# Fitting an antibody to a (2Fe-2S) ferredoxin domain

A phenylalanine on a short helix marks the site, with small polar residues, a leucine and an arginine nearby. The target is a (2Fe-2S) ferredoxin domain-containing protein from Eubacteriales, possibly just one domain of it, and the binder was an antibody Fv. The structures and binding effects below may be plausible, but all were computed, not measured.

Target sequence: MEISVCVGSSCFLRGAPQVLEALQREIASHRLEQKVILKGSFCLNSCTRGVTVVLDQQVFTGVLPEAVPELFLSHVLAKLALQ

Starting Fv: VH: QVQLVQSGAEVKKPGSSVKVSCKASGGTSKIYLISWVRQAPGQGLEWMGGIVPYFDLANYAQKFQGRVTITADESTSTAYMELSSLRSEDTAVYYCARLAWTPDPDNPGIYVLKEIWGQGTTVTVSS VL: QSALTQPASVSASPGQSITISCTGTSSDVKVGDDASWYQQHPGKAPKLLIFDVNKRVSGVSHRFSGSKSGNTASLTISGLQAEDEADYYCASEISPNDYVFGTGTKVTVL

This is the structural model for those sequences.
Amino acid sequence: MEISVCVGSSCFLRGAPQVLEALQREIASHRLEQKVILKGSFCLNSCTRGVTVVLDQQVFTGVLPEAVPELFLSHVLAKLALQ
Amino acid sequence: QVQLVQSGAEVKKPGSSVKVSCKASGGTSKIYLISWVRQAPGQGLEWMGGIVPYFDLANYAQKFQGRVTITADESTSTAYMELSSLRSEDTAVYYCARLAWTPDPDNPGIYVLKEIWGQGTTVTVSS
Amino acid sequence: QSALTQPASVSASPGQSITISCTGTSSDVKVGDDASWYQQHPGKAPKLLIFDVNKRVSGVSHRFSGSKSGNTASLTISGLQAEDEADYYCASEISPNDYVFGTGTKVTVL
Repeated sequence: MEISVCVGSSCFLRGAPQVLEALQREIASHRLEQKVILKGSFCLNSCTRGVTVVLDQQVFTGVLPEAVPELFLSHVLAKLALQ
Repeated sequence: QVQLVQSGAEVKKPGSSVKVSCKASGGTSKIYLISWVRQAPGQGLEWMGGIVPYFDLANYAQKFQGRVTITADESTSTAYMELSSLRSEDTAVYYCARLAWTPDPDNPGIYVLKEIWGQGTTVTVSS
Repeated sequence: QSALTQPASVSASPGQSITISCTGTSSDVKVGDDASWYQQHPGKAPKLLIFDVNKRVSGVSHRFSGSKSGNTASLTISGLQAEDEADYYCASEISPNDYVFGTGTKVTVL
């Protein structure tokens, strides 16, 4: 599974590094380093509040660092459980 | 404490290229953004592009696409901006700036945005 | 010409409040919800004051505040002081990979 976070100037100022760090913590806490690849990108369409994240080709806009645990549960852990 | 030191002033002929360096000292953040901004004499600020060295990802303003190359060497903590096919309107002060979200030492678990600018590099293009 | 327009100059007396506008040039060129504000004193590098419309950089005076309504972002400086005399620039990503500074505003303290 590939996760990509927008690191363009706008997303960086909105806290893209903290979103990346939160995702890294979730990957580590669930021991998924061999199943999940985390990347940066310049993807991306105009922003809303928060950061744009792509989870296995599905686009999420307005992602805040504090929303990452719930997003990871619902769209990463749930998807890997179906494999 | 992070400091950015840029390379010295340059005088260039039209049609040539310039490569400006921006060396960081003291930074500990893994993920940071280096932006390049120029300012012609008596004019406003103009964003040229930036790089996130951790991902080796560079982004360019459309105006400069094809003429600008931004790179970084993490082993020397140095970013570079190269502008080719120089013209007289490229005469400006060229700045690098570093943005990083760093842990607040007084409030664990809280991050603050830190921004540091280089001193600027004057590039003069004359025939 | 920049896609983000600011007034060329604004002046006021010490202690007064001023507001600097930053407007997209058309209905198709808009200031984003990522609007930032920079201060630049003569001969010095710019300094980031406000990001993400209304968030102050750590250490920036609470006299500086930001807002946005429609296609206009605004910087308000309350309790104007002599050291606030500088050039001010907004910035925003107006389209993907198109990060732009505004035209700039010279603030004069009378």

Numbering runs sequentially along each chain, without an antibody numbering scheme. In the starting model, VH surrounded target Phe12 and reached the strand around Gly40, while VL met Ser10, Leu13 and Arg14. Each mutant was made from, and compared with, the best design so far, called the template.

## 1. VH I31N

VH Ile31, in CDR-H1, lay against target Phe12, Pro17 and Leu20. With asparagine there, predicted affinity held steady, and the template stood. Asn31 lost Phe12, kept the other contacts and hydrogen-bonded to target Gln24, as did VH Tyr54. The polar gains may have offset the lost nonpolar contact.

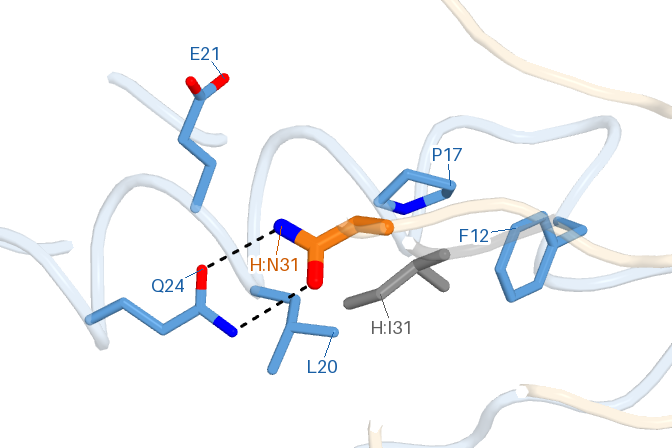
VH I31N near target Phe12, Pro17, Leu20 and Gln24, with the old side chain gray, the new one orange and target residues blue. Only one of the repeated predictions is pictured each time, with dashes for its possible hydrogen bonds; the description keeps to bonds found in a majority of the models.

## 2. VH A100S

VH Ala100, in CDR-H3, only grazed target Phe12. The calculation was indifferent to serine, so alanine stayed. Ser100 was equally peripheral, and a new contact between VH Leu113 and target Leu13 brought no evident benefit.

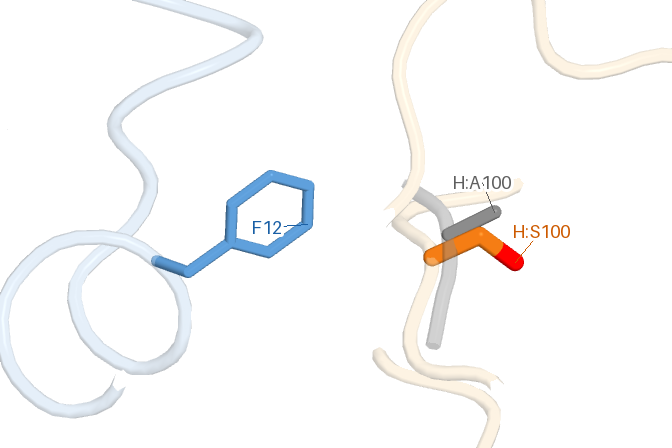
VH A100S beside target Phe12.

## 3. VH V52G

VH Val52, in CDR-H2, nestled against target Val7 and Phe12. Predicted affinity fell sharply with glycine, and the mutant was dropped. No reliable binding pose emerged. Removing the side chain probably left a hydrophobic gap and may have loosened the loop.

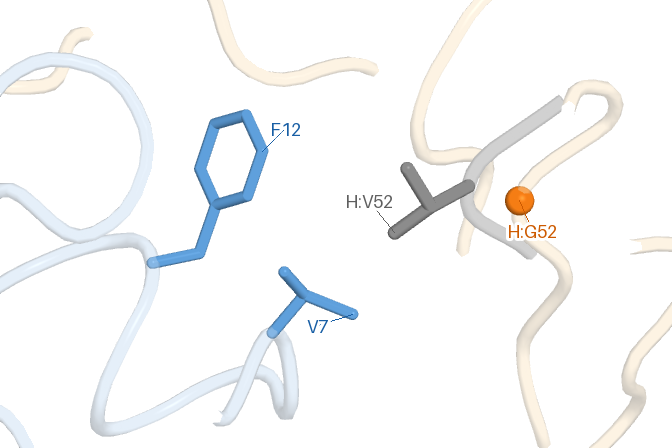
VH V52G laid onto the template's pose, with target Val7 and Phe12.

## 4. VH V52M

Methionine was next to replace VH Val52 against target Val7 and Phe12. Predicted affinity hardly moved, and valine remained. Met52 preserved both contacts, although VH Ile31 lost target Phe12. Together with the glycine result, this suggested that the position needed nonpolar bulk but tolerated different shapes.

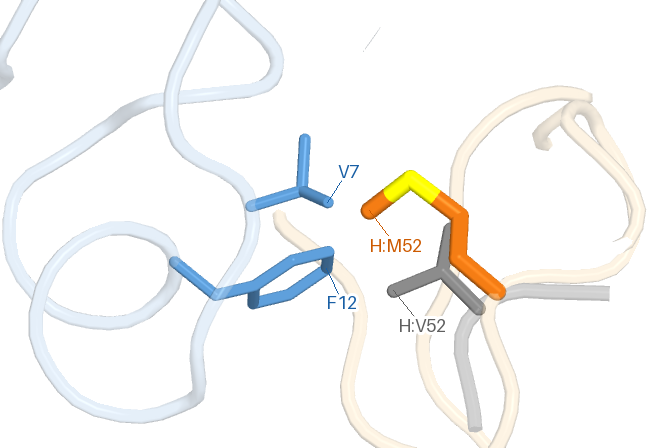
VH V52M with target Val7 and Phe12.

## 5. VH Y54M

VH Tyr54, in CDR-H2, brushed target Gln24. Methionine was neither favored nor disfavored by the calculation and was not kept. Its contact was just as faint, and the hydrogen bond from VH Tyr111 to target Glu21 disappeared without apparent cost.

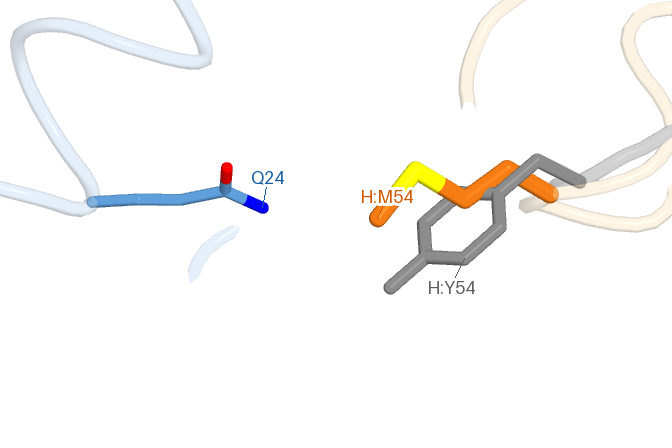
VH Y54M near target Gln24.

## 6. VH Y111L

VH Tyr111, in CDR-H3, leaned on target Gln18 and hydrogen-bonded to Glu21. Leucine raised predicted affinity, and this mutant became the template. Leu111 retained Gln18 but could not form the hydrogen bond. That bond was apparently dispensable, and a nonaromatic side chain may have fitted more easily.

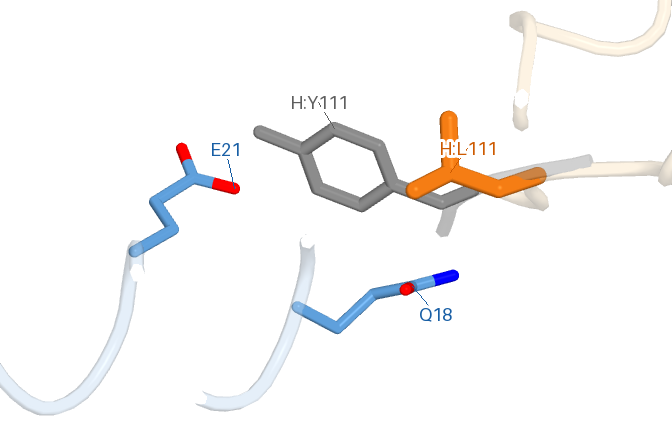
VH Y111L with target Gln18 and Glu21.

## 7. VH A100F

VH Ala100, at the margin of target Phe12, was now replaced with phenylalanine. The calculation favored the replacement, which joined Y111L in the template. The ring still scarcely reached Phe12, so target contacts did not explain the gain. It may have supported CDR-H3 from within the antibody.

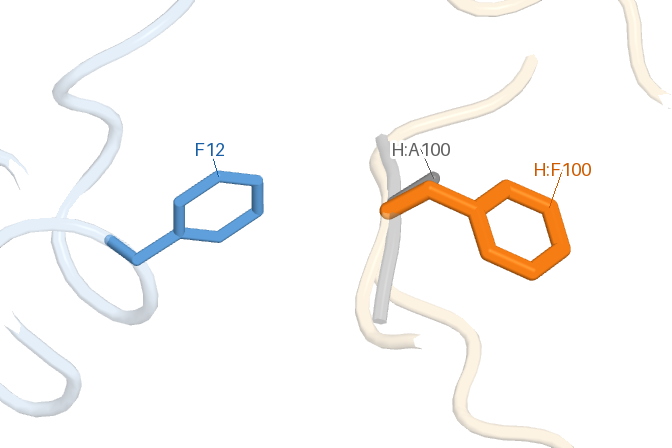
VH A100F beside target Phe12.

## 8. VH V112I

VH Val112, in CDR-H3, had no persistent contact with the target. Isoleucine left predicted affinity essentially unchanged and was not adopted. Its extra methylene group found nothing on the target to touch.

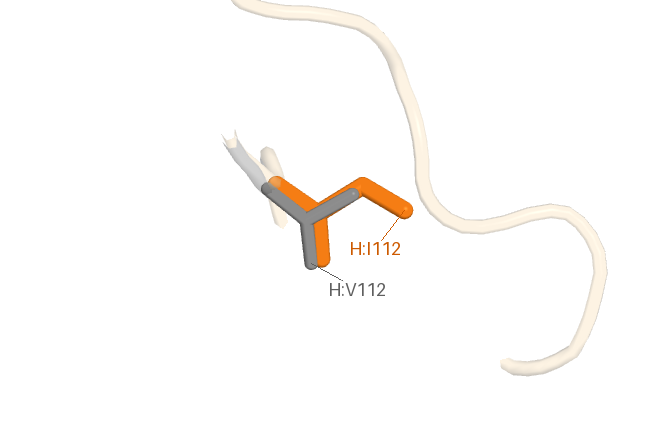
VH V112I, with no target residue close enough to draw.

## 9. VH F100V

VH Phe100 only skimmed target Phe12. On replacement with valine, predicted affinity fell, so phenylalanine stayed. Val100 was similarly marginal, even as VH Ile31 engaged target Phe12 and VH Leu113 met target Leu13. Since alanine, serine and valine all fell short, size or aromaticity probably mattered here.

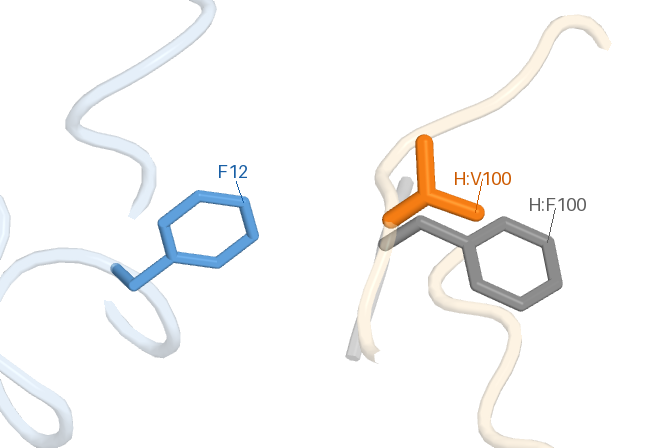
VH F100V beside target Phe12.

## 10. VH P105E

VH Pro105, in CDR-H3, made no lasting target contact. Glutamate made little difference to the calculation and was set aside. It too stayed clear of the target, although VH Phe55 picked up target Val7. This part of the loop seemed to tolerate both charge and flexibility.

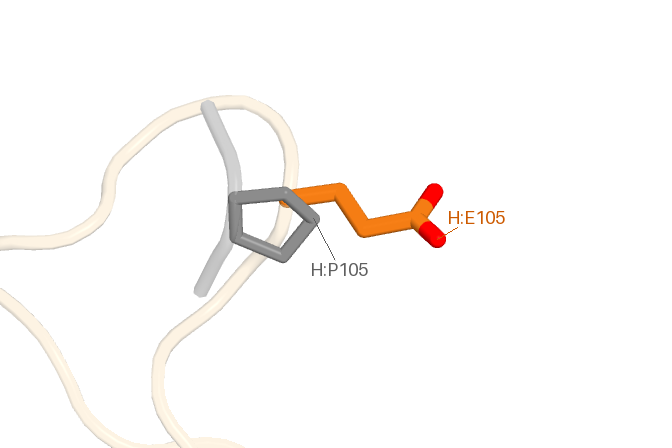
VH P105E, with no target residue in drawing range.

## 11. VH L111K

VH Leu111 rested against target Gln18. With lysine, predicted affinity stayed level, and leucine was retained. Lys111 exchanged that contact for a salt bridge to target Glu21. Exposed charge pairs often gain little because both partners must shed water, which may explain the even trade.

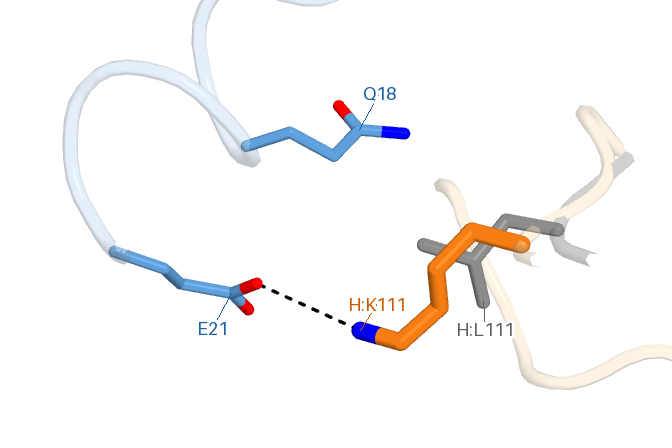
VH L111K with target Gln18 and Glu21.

## 12. VH Y54F

VH Tyr54 lay just within reach of target Gln24. Removing its hydroxyl to give phenylalanine had no clear effect on predicted affinity, and the template stood. Phe54 remained at the fringe. As with methionine, the interface appeared to ask little of this position.

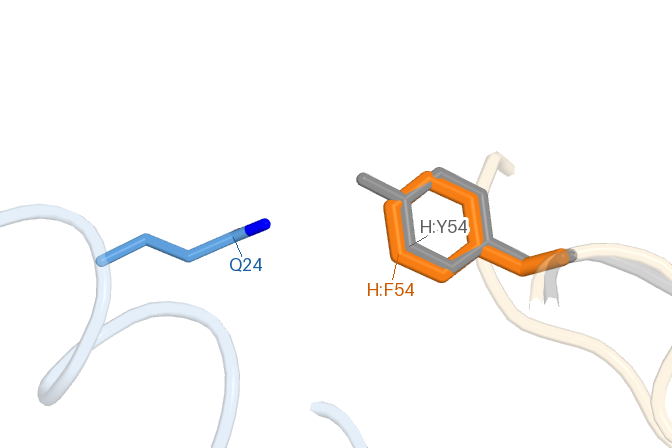
VH Y54F near target Gln24.

## 13. VH F55Q

VH Phe55, in CDR-H2, covered target Leu20, Lys39 and Gly40. Glutamine was disfavored by the calculation and discarded. Gln55 kept Lys39 and hydrogen-bonded to the backbone of target Leu38 and Gly40, but lost Leu20, which VH Tyr54 took up. VH Leu57 also slipped off target Ser41. The new bonds probably could not repay the loss of a broad hydrophobic ring.

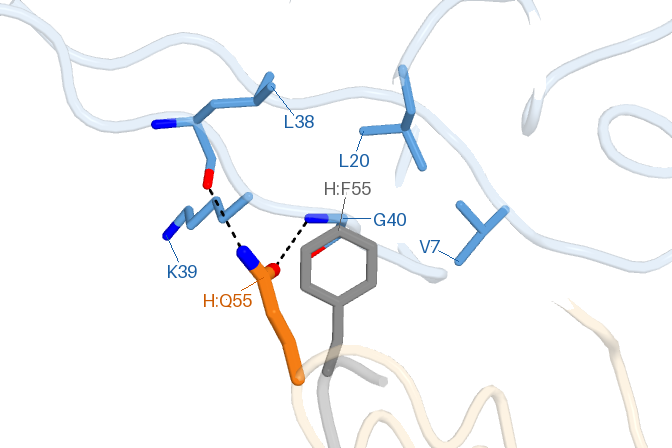
VH F55Q with target Val7, Leu20, Leu38, Lys39 and Gly40.

## 14. VH L113P

VH Leu113, in CDR-H3, made glancing contact with target Leu13. Predicted affinity rose with proline, which was carried forward alongside Y111L+A100F. Pro113 sat against Leu13, while VH Ile31, VH Leu99 and VL Asp33 gained contacts with target Phe12, Ser9 and Thr48, respectively. VL Glu93 lost a hydrogen bond to target Ser10. Leucine had reached Leu13 in earlier mutants without an overall gain, so proline may have helped mainly by stiffening the loop.

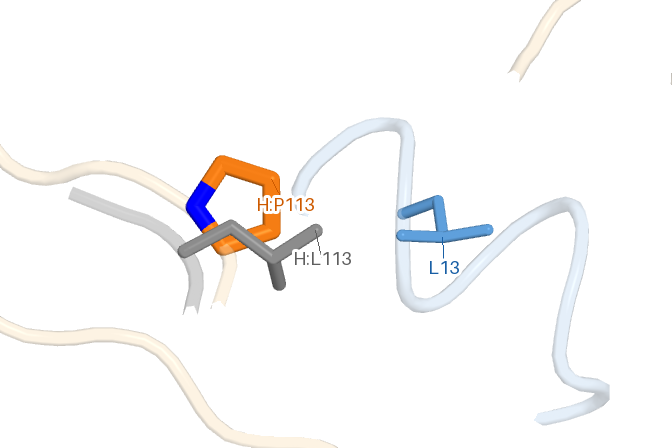
VH L113P beside target Leu13.

## 15. VH V112I

VH Val112, still without a regular target contact, was again replaced with isoleucine, now next to Pro113. Predicted affinity was again flat, and valine stayed. Even with its new neighbor, Ile112 did not engage the target.

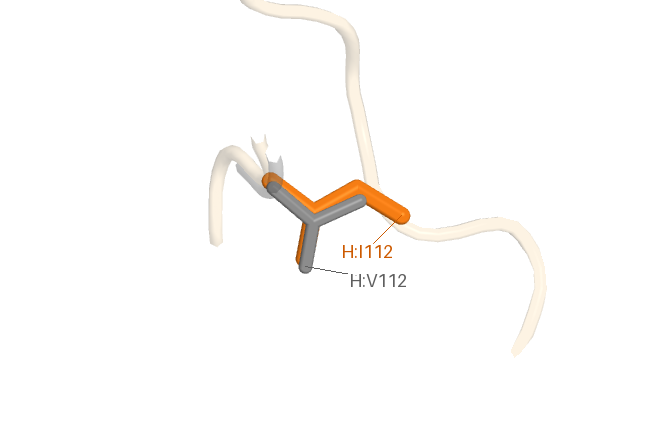
VH V112I, with no target residue near enough to show.

## 16. VH L99G

VH Leu99, at the base of CDR-H3, pressed against target Ser9, Phe12 and Leu13. Glycine lowered predicted affinity and was rejected. Only a faint contact with Phe12 survived. VH Trp101 and VL Leu48 gained contacts with target Arg14 and Leu13, respectively, but these apparently could not make up for a cavity at the hydrophobic center.

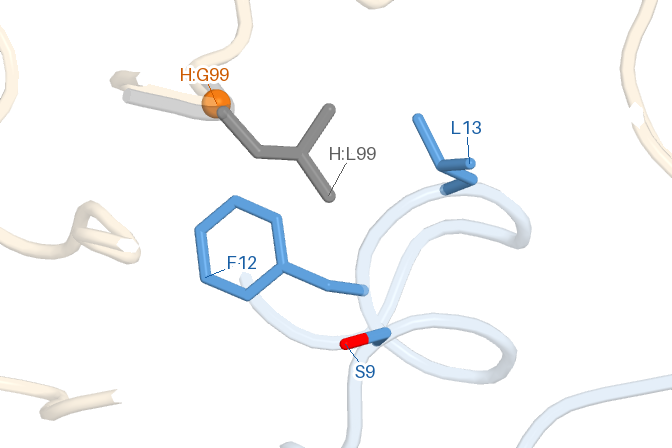
VH L99G with target Ser9, Phe12 and Leu13.

## 17. VL K30R

VL Lys30, in CDR-L1, had no stable partner on the target. The calculation rated arginine about equally, so lysine remained. Arg30 kept the charge and likewise found no partner, while VL Asp33 lost target Thr48 without evident penalty.

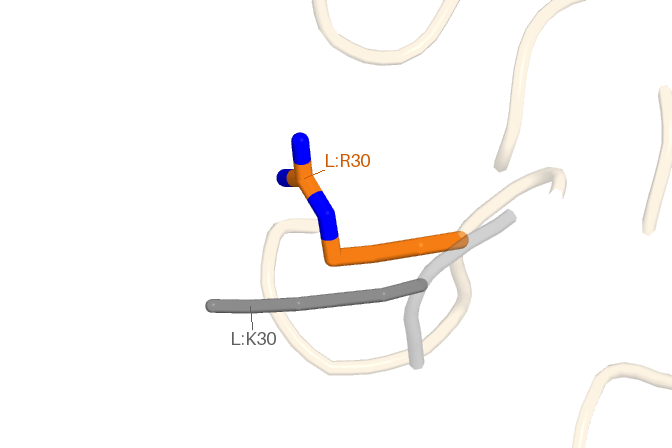
VL K30R, with no target residue close enough to appear.

## 18. VL D33E

VL Asp33, in CDR-L1, touched target Thr48. Lengthening it to glutamate left predicted affinity about where it was, and the template was unchanged. Glu33 gave up Thr48 and only brushed target Arg14, forming no salt bridge despite their opposite charges.

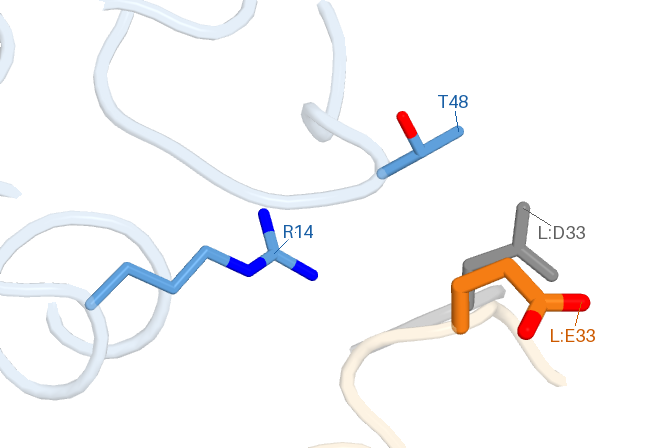
VL D33E with target Arg14 and Thr48.

## The best design

The best design carried VH Y111L+A100F+L113P, all in CDR-H3. Its predicted affinity was far above that of the starting Fv, and its interface was modelled with confidence.

Final Fv: VH: QVQLVQSGAEVKKPGSSVKVSCKASGGTSKIYLISWVRQAPGQGLEWMGGIVPYFDLANYAQKFQGRVTITADESTSTAYMELSSLRSEDTAVYYCARLFWTPDPDNPGILVPKEIWGQGTTVTVSS VL: QSALTQPASVSASPGQSITISCTGTSSDVKVGDDASWYQQHPGKAPKLLIFDVNKRVSGVSHRFSGSKSGNTASLTISGLQAEDEADYYCASEISPNDYVFGTGTKVTVL

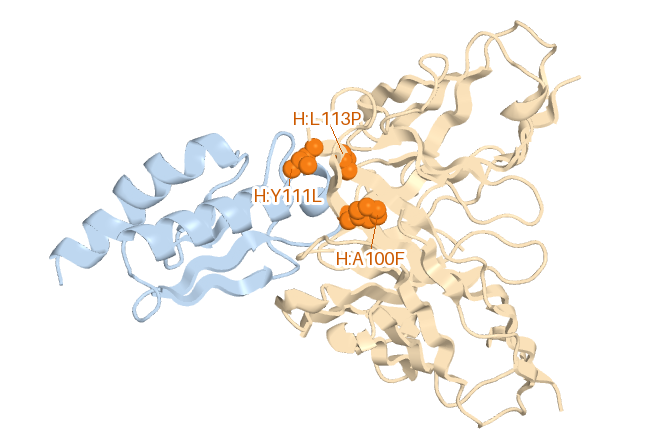
The whole final complex, with the target pale blue, the binder pale orange and side chains that differ from the start as orange spheres.

## What the target wants from a binder

The predictions favored hydrophobic cover around target Phe12, Leu13, Val7 and Leu20. That meant a nonpolar side chain such as valine or methionine at VH 52, leucine at VH 99 and phenylalanine at VH 55. Glycine at VH 52 or 99 and glutamine at VH 55 were the replacements to avoid.

Other contacts persisted from the starting model to the final one but were never tested by replacement. VH Trp101 lay across target Phe12, Pro17 and Gln18 and hydrogen-bonded to the Phe12 backbone. VL Phe51 met target Leu13, VL Asp34 hydrogen-bonded to target Ser10, and VL Asp52 formed a salt bridge with target Arg14.

Within CDR-H3, the calculation preferred phenylalanine to smaller residues at VH 100, leucine or lysine to tyrosine at VH 111, and proline to leucine at VH 113, perhaps because they shaped the loop. New polar bonds to target Glu21 or Gln24 brought no net predicted gain, and the replacements tried at VH 31, 54, 105 and 112 and VL 30 and 33 were neutral. Overall, the predictions favored a filled hydrophobic center and a well-supported CDR-H3 over additional polar contacts at the rim.